Target, a Bacteroidales hydrolase: MKIAVDFDGTIVEHAYPAIGKEIPFAVATLKRLQEDRHKLILWSVREGELLEEAVQWCKERGLEFYAVNRDYPEEEAEKNNHFSRKLKADLFIDDRNIGGLPDWGSIYEMVTHKLTFEDIYSGQDDDYQTSRHGNHHRSHHKKGFFARFK

Starting binder, a 77-residue minibinder: MSPAEEIAEELRREFPGENLRPHSRKRGDLWFISVAFYRETEYGMEILRFINFRVRRDKDGEIDIIEYRVLRIRRRR

Predicted starting complex, target first:
Amino acid sequence: MKIAVDFDGTIVEHAYPAIGKEIPFAVATLKRLQEDRHKLILWSVREGELLEEAVQWCKERGLEFYAVNRDYPEEEAEKNNHFSRKLKADLFIDDRNIGGLPDWGSIYEMVTHKLTFEDIYSGQDDDYQTSRHGNHHRSHHKKGFFARFK
Amino acid sequence: MSPAEEIAEELRREFPGENLRPHSRKRGDLWFISVAFYRETEYGMEILRFINFRVRRDKDGEIDIIEYRVLRIRRRR
């Protein structure tokens, strides 16, 4: 997939024009998504030197994007009759997406298993039974429950 | 202690020789918790697996794990 990824509030905490603290697992997860053959496009409101700083910040951590603020590396807006301001990506990861930004472990799950926010939240509806004998609730209280995560 | 830290402590007791770190986001009364099991490399953190949890606290304050998924990350090299 081509995946458009914002920088401020998505990879790092909001601190524009400075670069904020990395959101936990953001860089490691993105690097793994590239190893899984996804093409990452940085799609940021940063421009000029501020954009170059964000790109360099990522590069210093081993994260290099397929393209930056464009559909492919060679794209030039004024020289293409078909240039659009909207990026042609299969997926957009941005803290301003409706519903907000999930944690990066959940983002990895959603990308890898092709899940939506609706899929992640769907367990709320059928599992709202007030039953204290709810079997899925009891499994983690059994001795050795956490051993399954080896 | 947050639900994420409680779960991380249980996992540390179960897997004392492994590096792990929790992170979570709360949405309403639902916690989305990821625990990354990782190793340090010269290029930073390399995640070996995620364990993702969706949890609520019940009326007694106990953690109620609604769903979990293990995401094993394919080895490189």

The binder's four strands face a site that includes the target's Phe25, Arg32, and the stretch from Gly99 to Tyr121. Its helix and last two strands meet the target's Phe145, Phe146 and Phe149. All structures and binding outcomes here are computed, and none has been measured. Each variant is a mutation of the reference, the best binder so far.

## Variant 1: Y68K

Q: Binder Tyr68, on strand 4, packs against target Phe145, Arg148 and Phe149 and hydrogen-bonds to Arg148. Does Y68K improve predicted binding, or is it a liability?

A: It's a severe liability. No reliable bound arrangement emerges. Lysine probably cannot replace a ring among aromatic neighbors.

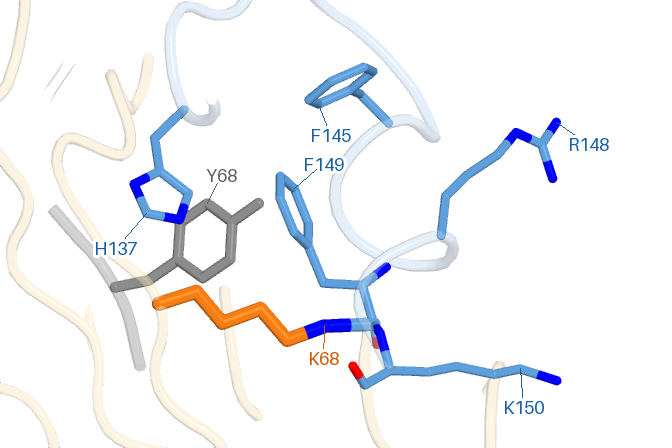
Y68K beside target Phe145, Arg148 and Phe149, with the old side chain gray, the new one orange and target residues blue. Throughout, dashed lines are the polar contacts of just the one model drawn; the description keeps to bonds found in a majority of the models.

## Variant 2: N52Q

Q: Binder Asn52, on strand 3, hydrogen-bonds to target Glu109 and the Gly105 backbone. What happens to binding with N52Q?

A: Predicted binding deteriorates sharply, and the binder's placement becomes uncertain. Glutamine keeps the amide, but its extra carbon may overshoot both partners.

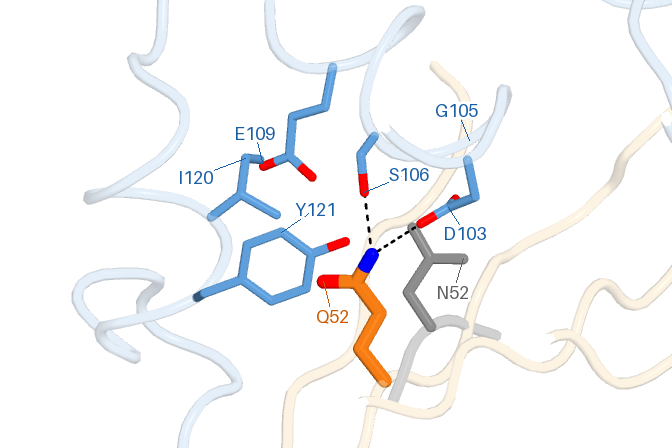
N52Q near target Gly105 and Glu109.

## Variant 3: R25Y

Q: On strand 1, binder Arg25 hydrogen-bonds to the target's Leu101 backbone and lies against Pro102 and Asp103. Does R25Y weaken or strengthen predicted binding?

A: It weakens it. Tyrosine touches target Pro102 and Tyr121 and bonds to the Gly99 backbone, which binder Arg27 releases. Losing the Leu101 bond and a positive charge near Asp103 may be the cost.

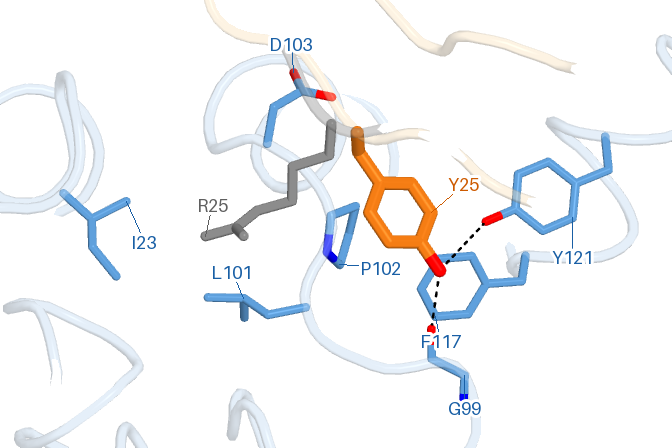
R25Y with target Gly99, Leu101, Pro102 and Tyr121.

## Variant 4: E67R

Q: Binder Glu67, on strand 4, has no lasting contact with the target. Is E67R predicted to help binding, or is it a liability?

A: It helps, and this variant becomes the reference. Arginine bonds to the target's Gly123 backbone and packs against Gly123, Tyr128 and Thr130, while binder Tyr68 pairs backbones with target Gln129. A positive side chain plausibly suits this aspartate-rich loop better than a negative one.

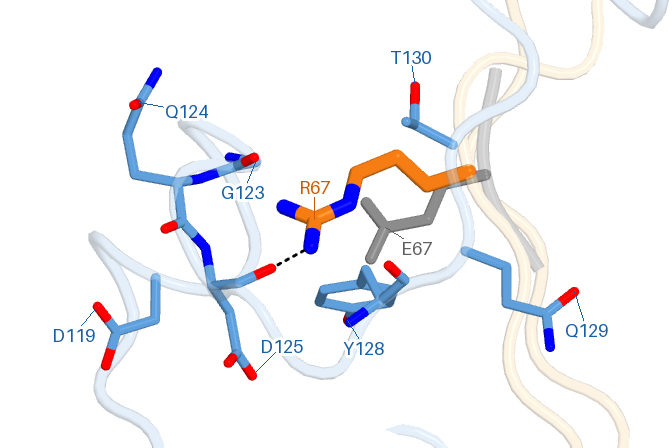
E67R beside target Gly123, Tyr128 and Thr130.

## Variant 5: R25K

Q: Binder Arg25 still bonds to the target's Leu101 backbone and touches Pro102. What happens to binding when the binder carries R25K?

A: Binding probably improves, so R25K joins E67R in the reference. Lysine keeps the charge and both contacts, and also touches target Asp103. These small differences do not clearly explain the predicted gain.

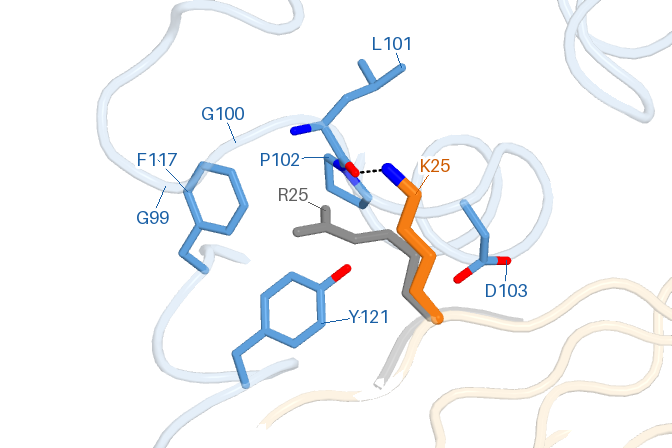
R25K with target Leu101, Pro102 and Asp103.

## Variant 6: P22A

Q: Binder Pro22, on strand 1, only grazes target Phe25. Does P22A weaken or strengthen binding?

A: Neither; predicted binding is steady, and the reference stands. Alanine is just as remote, so the position probably contributes little.

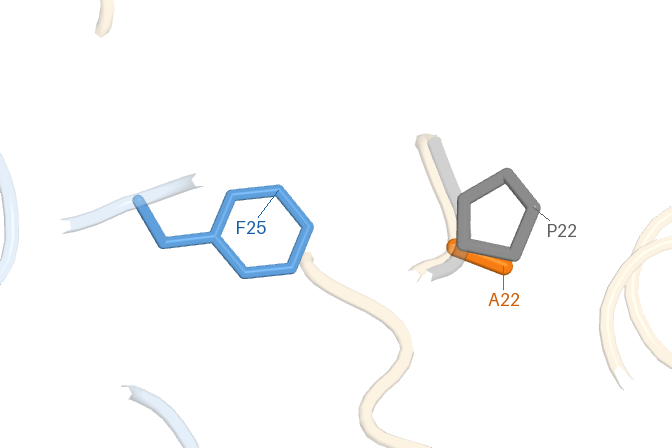
P22A near target Phe25.

## Variant 7: Y68K

Q: In the reference carrying E67R+R25K, binder Tyr68 still contacts target Phe145, Arg148 and Phe149. Does Y68K improve predicted binding here, or is it a liability?

A: It's a liability. Lysine retains only Phe149, the binder shifts, and its Glu14 loses target Phe146 and Ala147. Both results at this position suggest that the ring anchors this end of the interface.

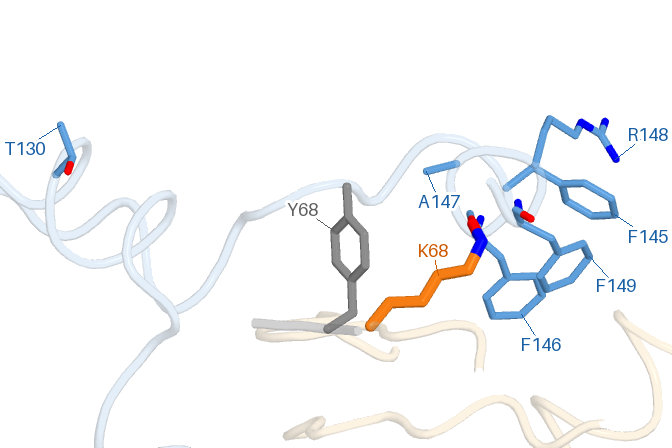
Y68K among target Phe145, Arg148 and Phe149.

## Variant 8: R54Y

Q: Binder Arg54, on strand 3, hydrogen-bonds to the target's Ile120 backbone. What happens to binding with R54Y?

A: Binding probably stays level, and arginine remains. Tyrosine bonds to target Glu109 and Tyr128 and packs against Ile120 and Tyr128, apparently an even trade.

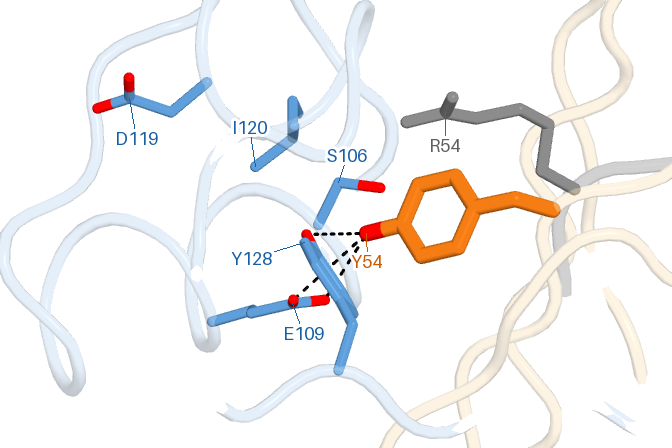
R54Y with target Glu109, Ile120 and Tyr128.

## Variant 9: E10L

Q: Binder Glu10, in the helix, rests against target Phe146. Does E10L weaken or strengthen predicted binding?

A: Neither, so glutamate stays. Leucine touches the same ring, and glutamate's carbon stem may already supply enough nonpolar contact.

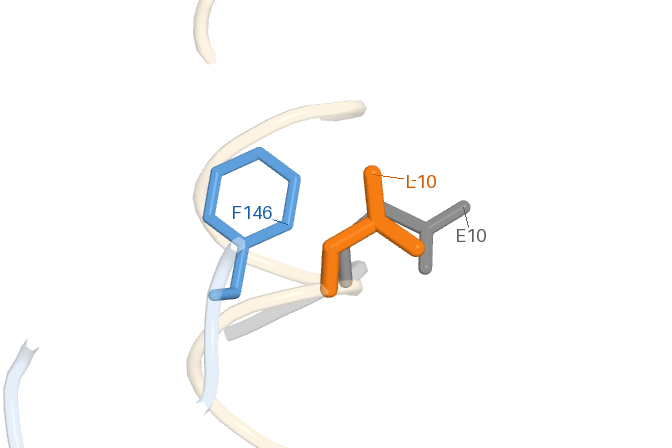
E10L beside target Phe146.

## Variant 10: R27A

Q: Binder Arg27, on strand 1, bonds to the target's Gly99 backbone and packs against Tyr121. Does R27A improve binding, or is it a liability?

A: It's a predicted liability. Alanine loses the bond and scarcely reaches Tyr121, suggesting that arginine's length and polar tip are useful here.

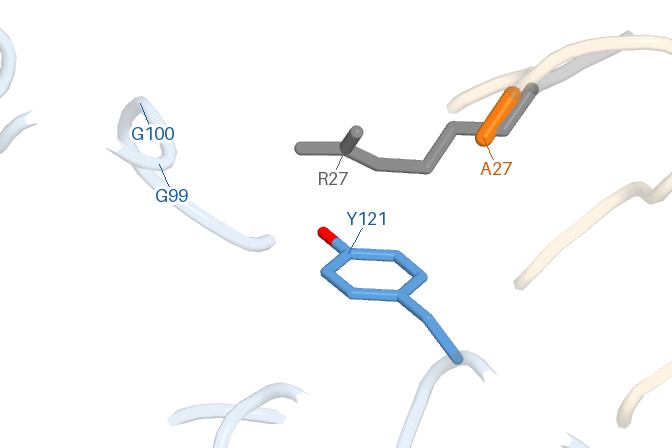
R27A near target Gly99 and Tyr121.

## Variant 11: R21K

Q: Binder Arg21, on strand 1, leans on target Phe25. What happens to binding with R21K?

A: Predicted binding holds level, and the reference is unchanged. Lysine keeps the contact, so either long, positive side chain seems adequate.

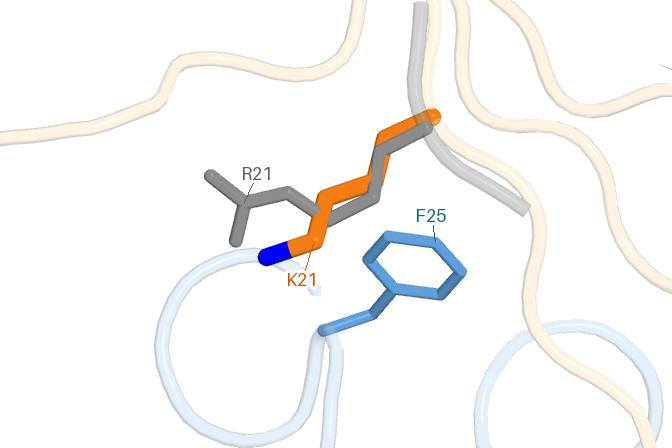
R21K beside target Phe25.

## Variant 12: I73L

Q: Binder Ile73, in the loop after strand 4, packs against target Arg32. Does I73L weaken or strengthen predicted binding?

A: It strengthens it, and the mutation enters the reference. Leucine packs against target Arg32 and Tyr108, and its backbone hydrogen-bonds to Arg32. Binder Arg74 also gains a salt bridge with target Glu35. Branching farther from the backbone may seat this loop better.

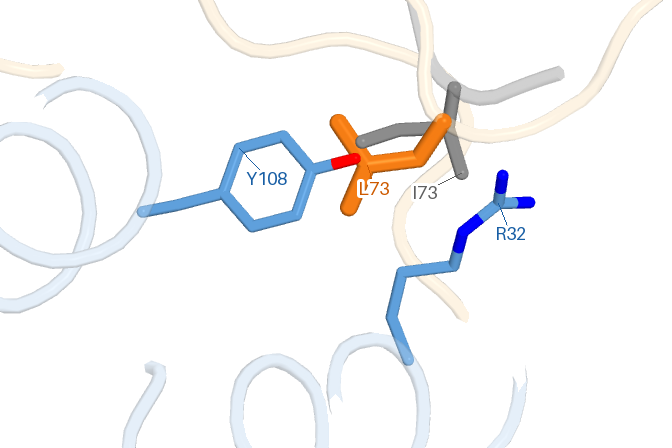
I73L with target Arg32 and Tyr108.

## Variant 13: L71K

Q: Binder Leu71, on strand 4, packs against target Tyr108 and Glu109. Does L71K improve predicted binding, or is it a liability?

A: It's a major liability. Lysine touches target Tyr108 and Thr112 and bonds to His113, but loses Glu109. The new bond apparently cannot replace leucine's nonpolar fit against this helix.

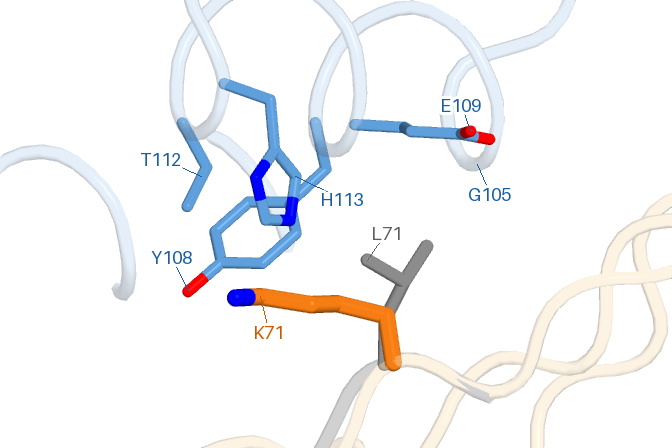
L71K with target Tyr108, Glu109, Thr112 and His113.

## Variant 14: I63S

Q: Binder Ile63, on strand 4, brushes target Arg138 and His141. What happens to binding with I63S?

A: Binding probably stays level, and isoleucine is kept. Serine bonds to target His140 through its backbone, so the side chain seems to matter little.

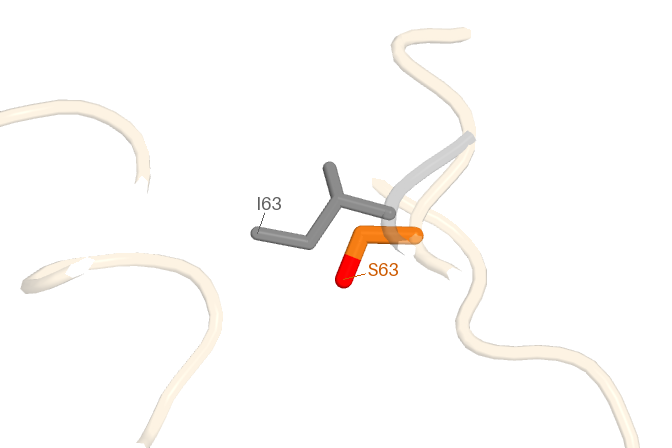
I63S, with no target residue close enough to be drawn.

## Variant 15: L71S

Q: Binder Leu71 lies against target Tyr108 and Glu109. Does L71S weaken or strengthen predicted binding?

A: It weakens it greatly. Serine keeps only Tyr108. Long and short polar replacements both lose the Glu109 packing, which points to a need for hydrophobic bulk.

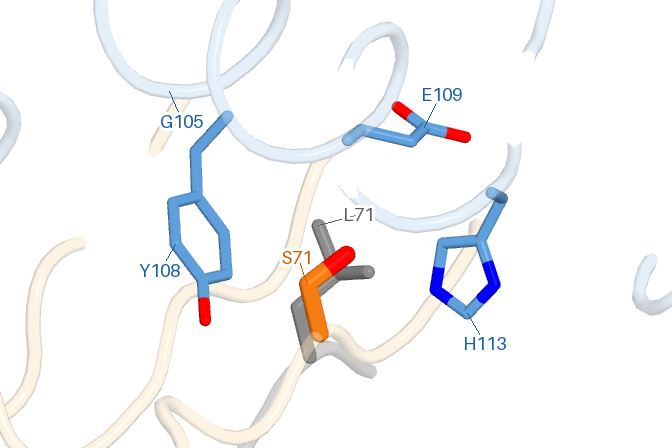
L71S near target Tyr108 and Glu109.

## Variant 16: A36E

Q: Binder Ala36, on strand 2, sits against target Phe25. Does A36E improve binding, or is it a liability?

A: It's predicted to be a serious liability, leaving no dependable model of the complex. Glutamate likely crowds Phe25 and buries a charge near target Asp103.

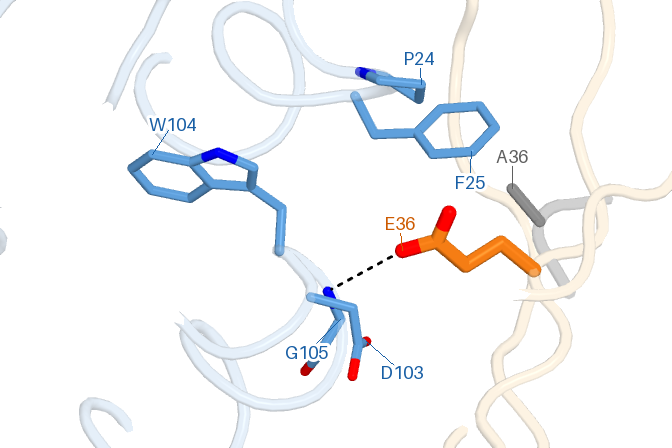
A36E near target Phe25 and Asp103.

## What the target wants

The best design carries R25K+E67R+I73L and is predicted to bind far better than the start, with a confidently modelled interface.

Final binder: MSPAEEIAEELRREFPGENLRPHSKKRGDLWFISVAFYRETEYGMEILRFINFRVRRDKDGEIDIIRYRVLRLRRRR

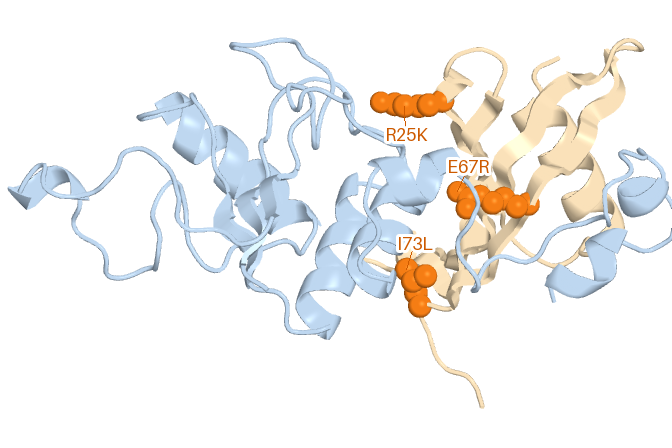
The final complex, with the target pale blue, the binder pale orange and the side chains that differ from the start as orange spheres.

The predictions favor a closely fitted core on the binder: small Ala36 against target Phe25, the short amide of Asn52 between target Gly105 and Glu109, aromatic Tyr68 among target Phe145, Arg148 and Phe149, and hydrophobic Leu71 on the target's Tyr108 helix.

Around that core, they favor long, positive side chains facing target loops: Lys25 toward Leu101, Arg27 toward Gly99 and Tyr121, and Arg67 toward Gly123 and Tyr128. Leucine is preferred to isoleucine at binder position 73, beside target Arg32. Binder positions 10, 21, 22, 54 and 63 each tolerate the one substitution tried.

The changes to avoid, on these predictions, are a larger, charged residue at binder position 36, a longer amide at 52, loss of the ring at 68, polar residues at 71, tyrosine at 25 and truncation at 27.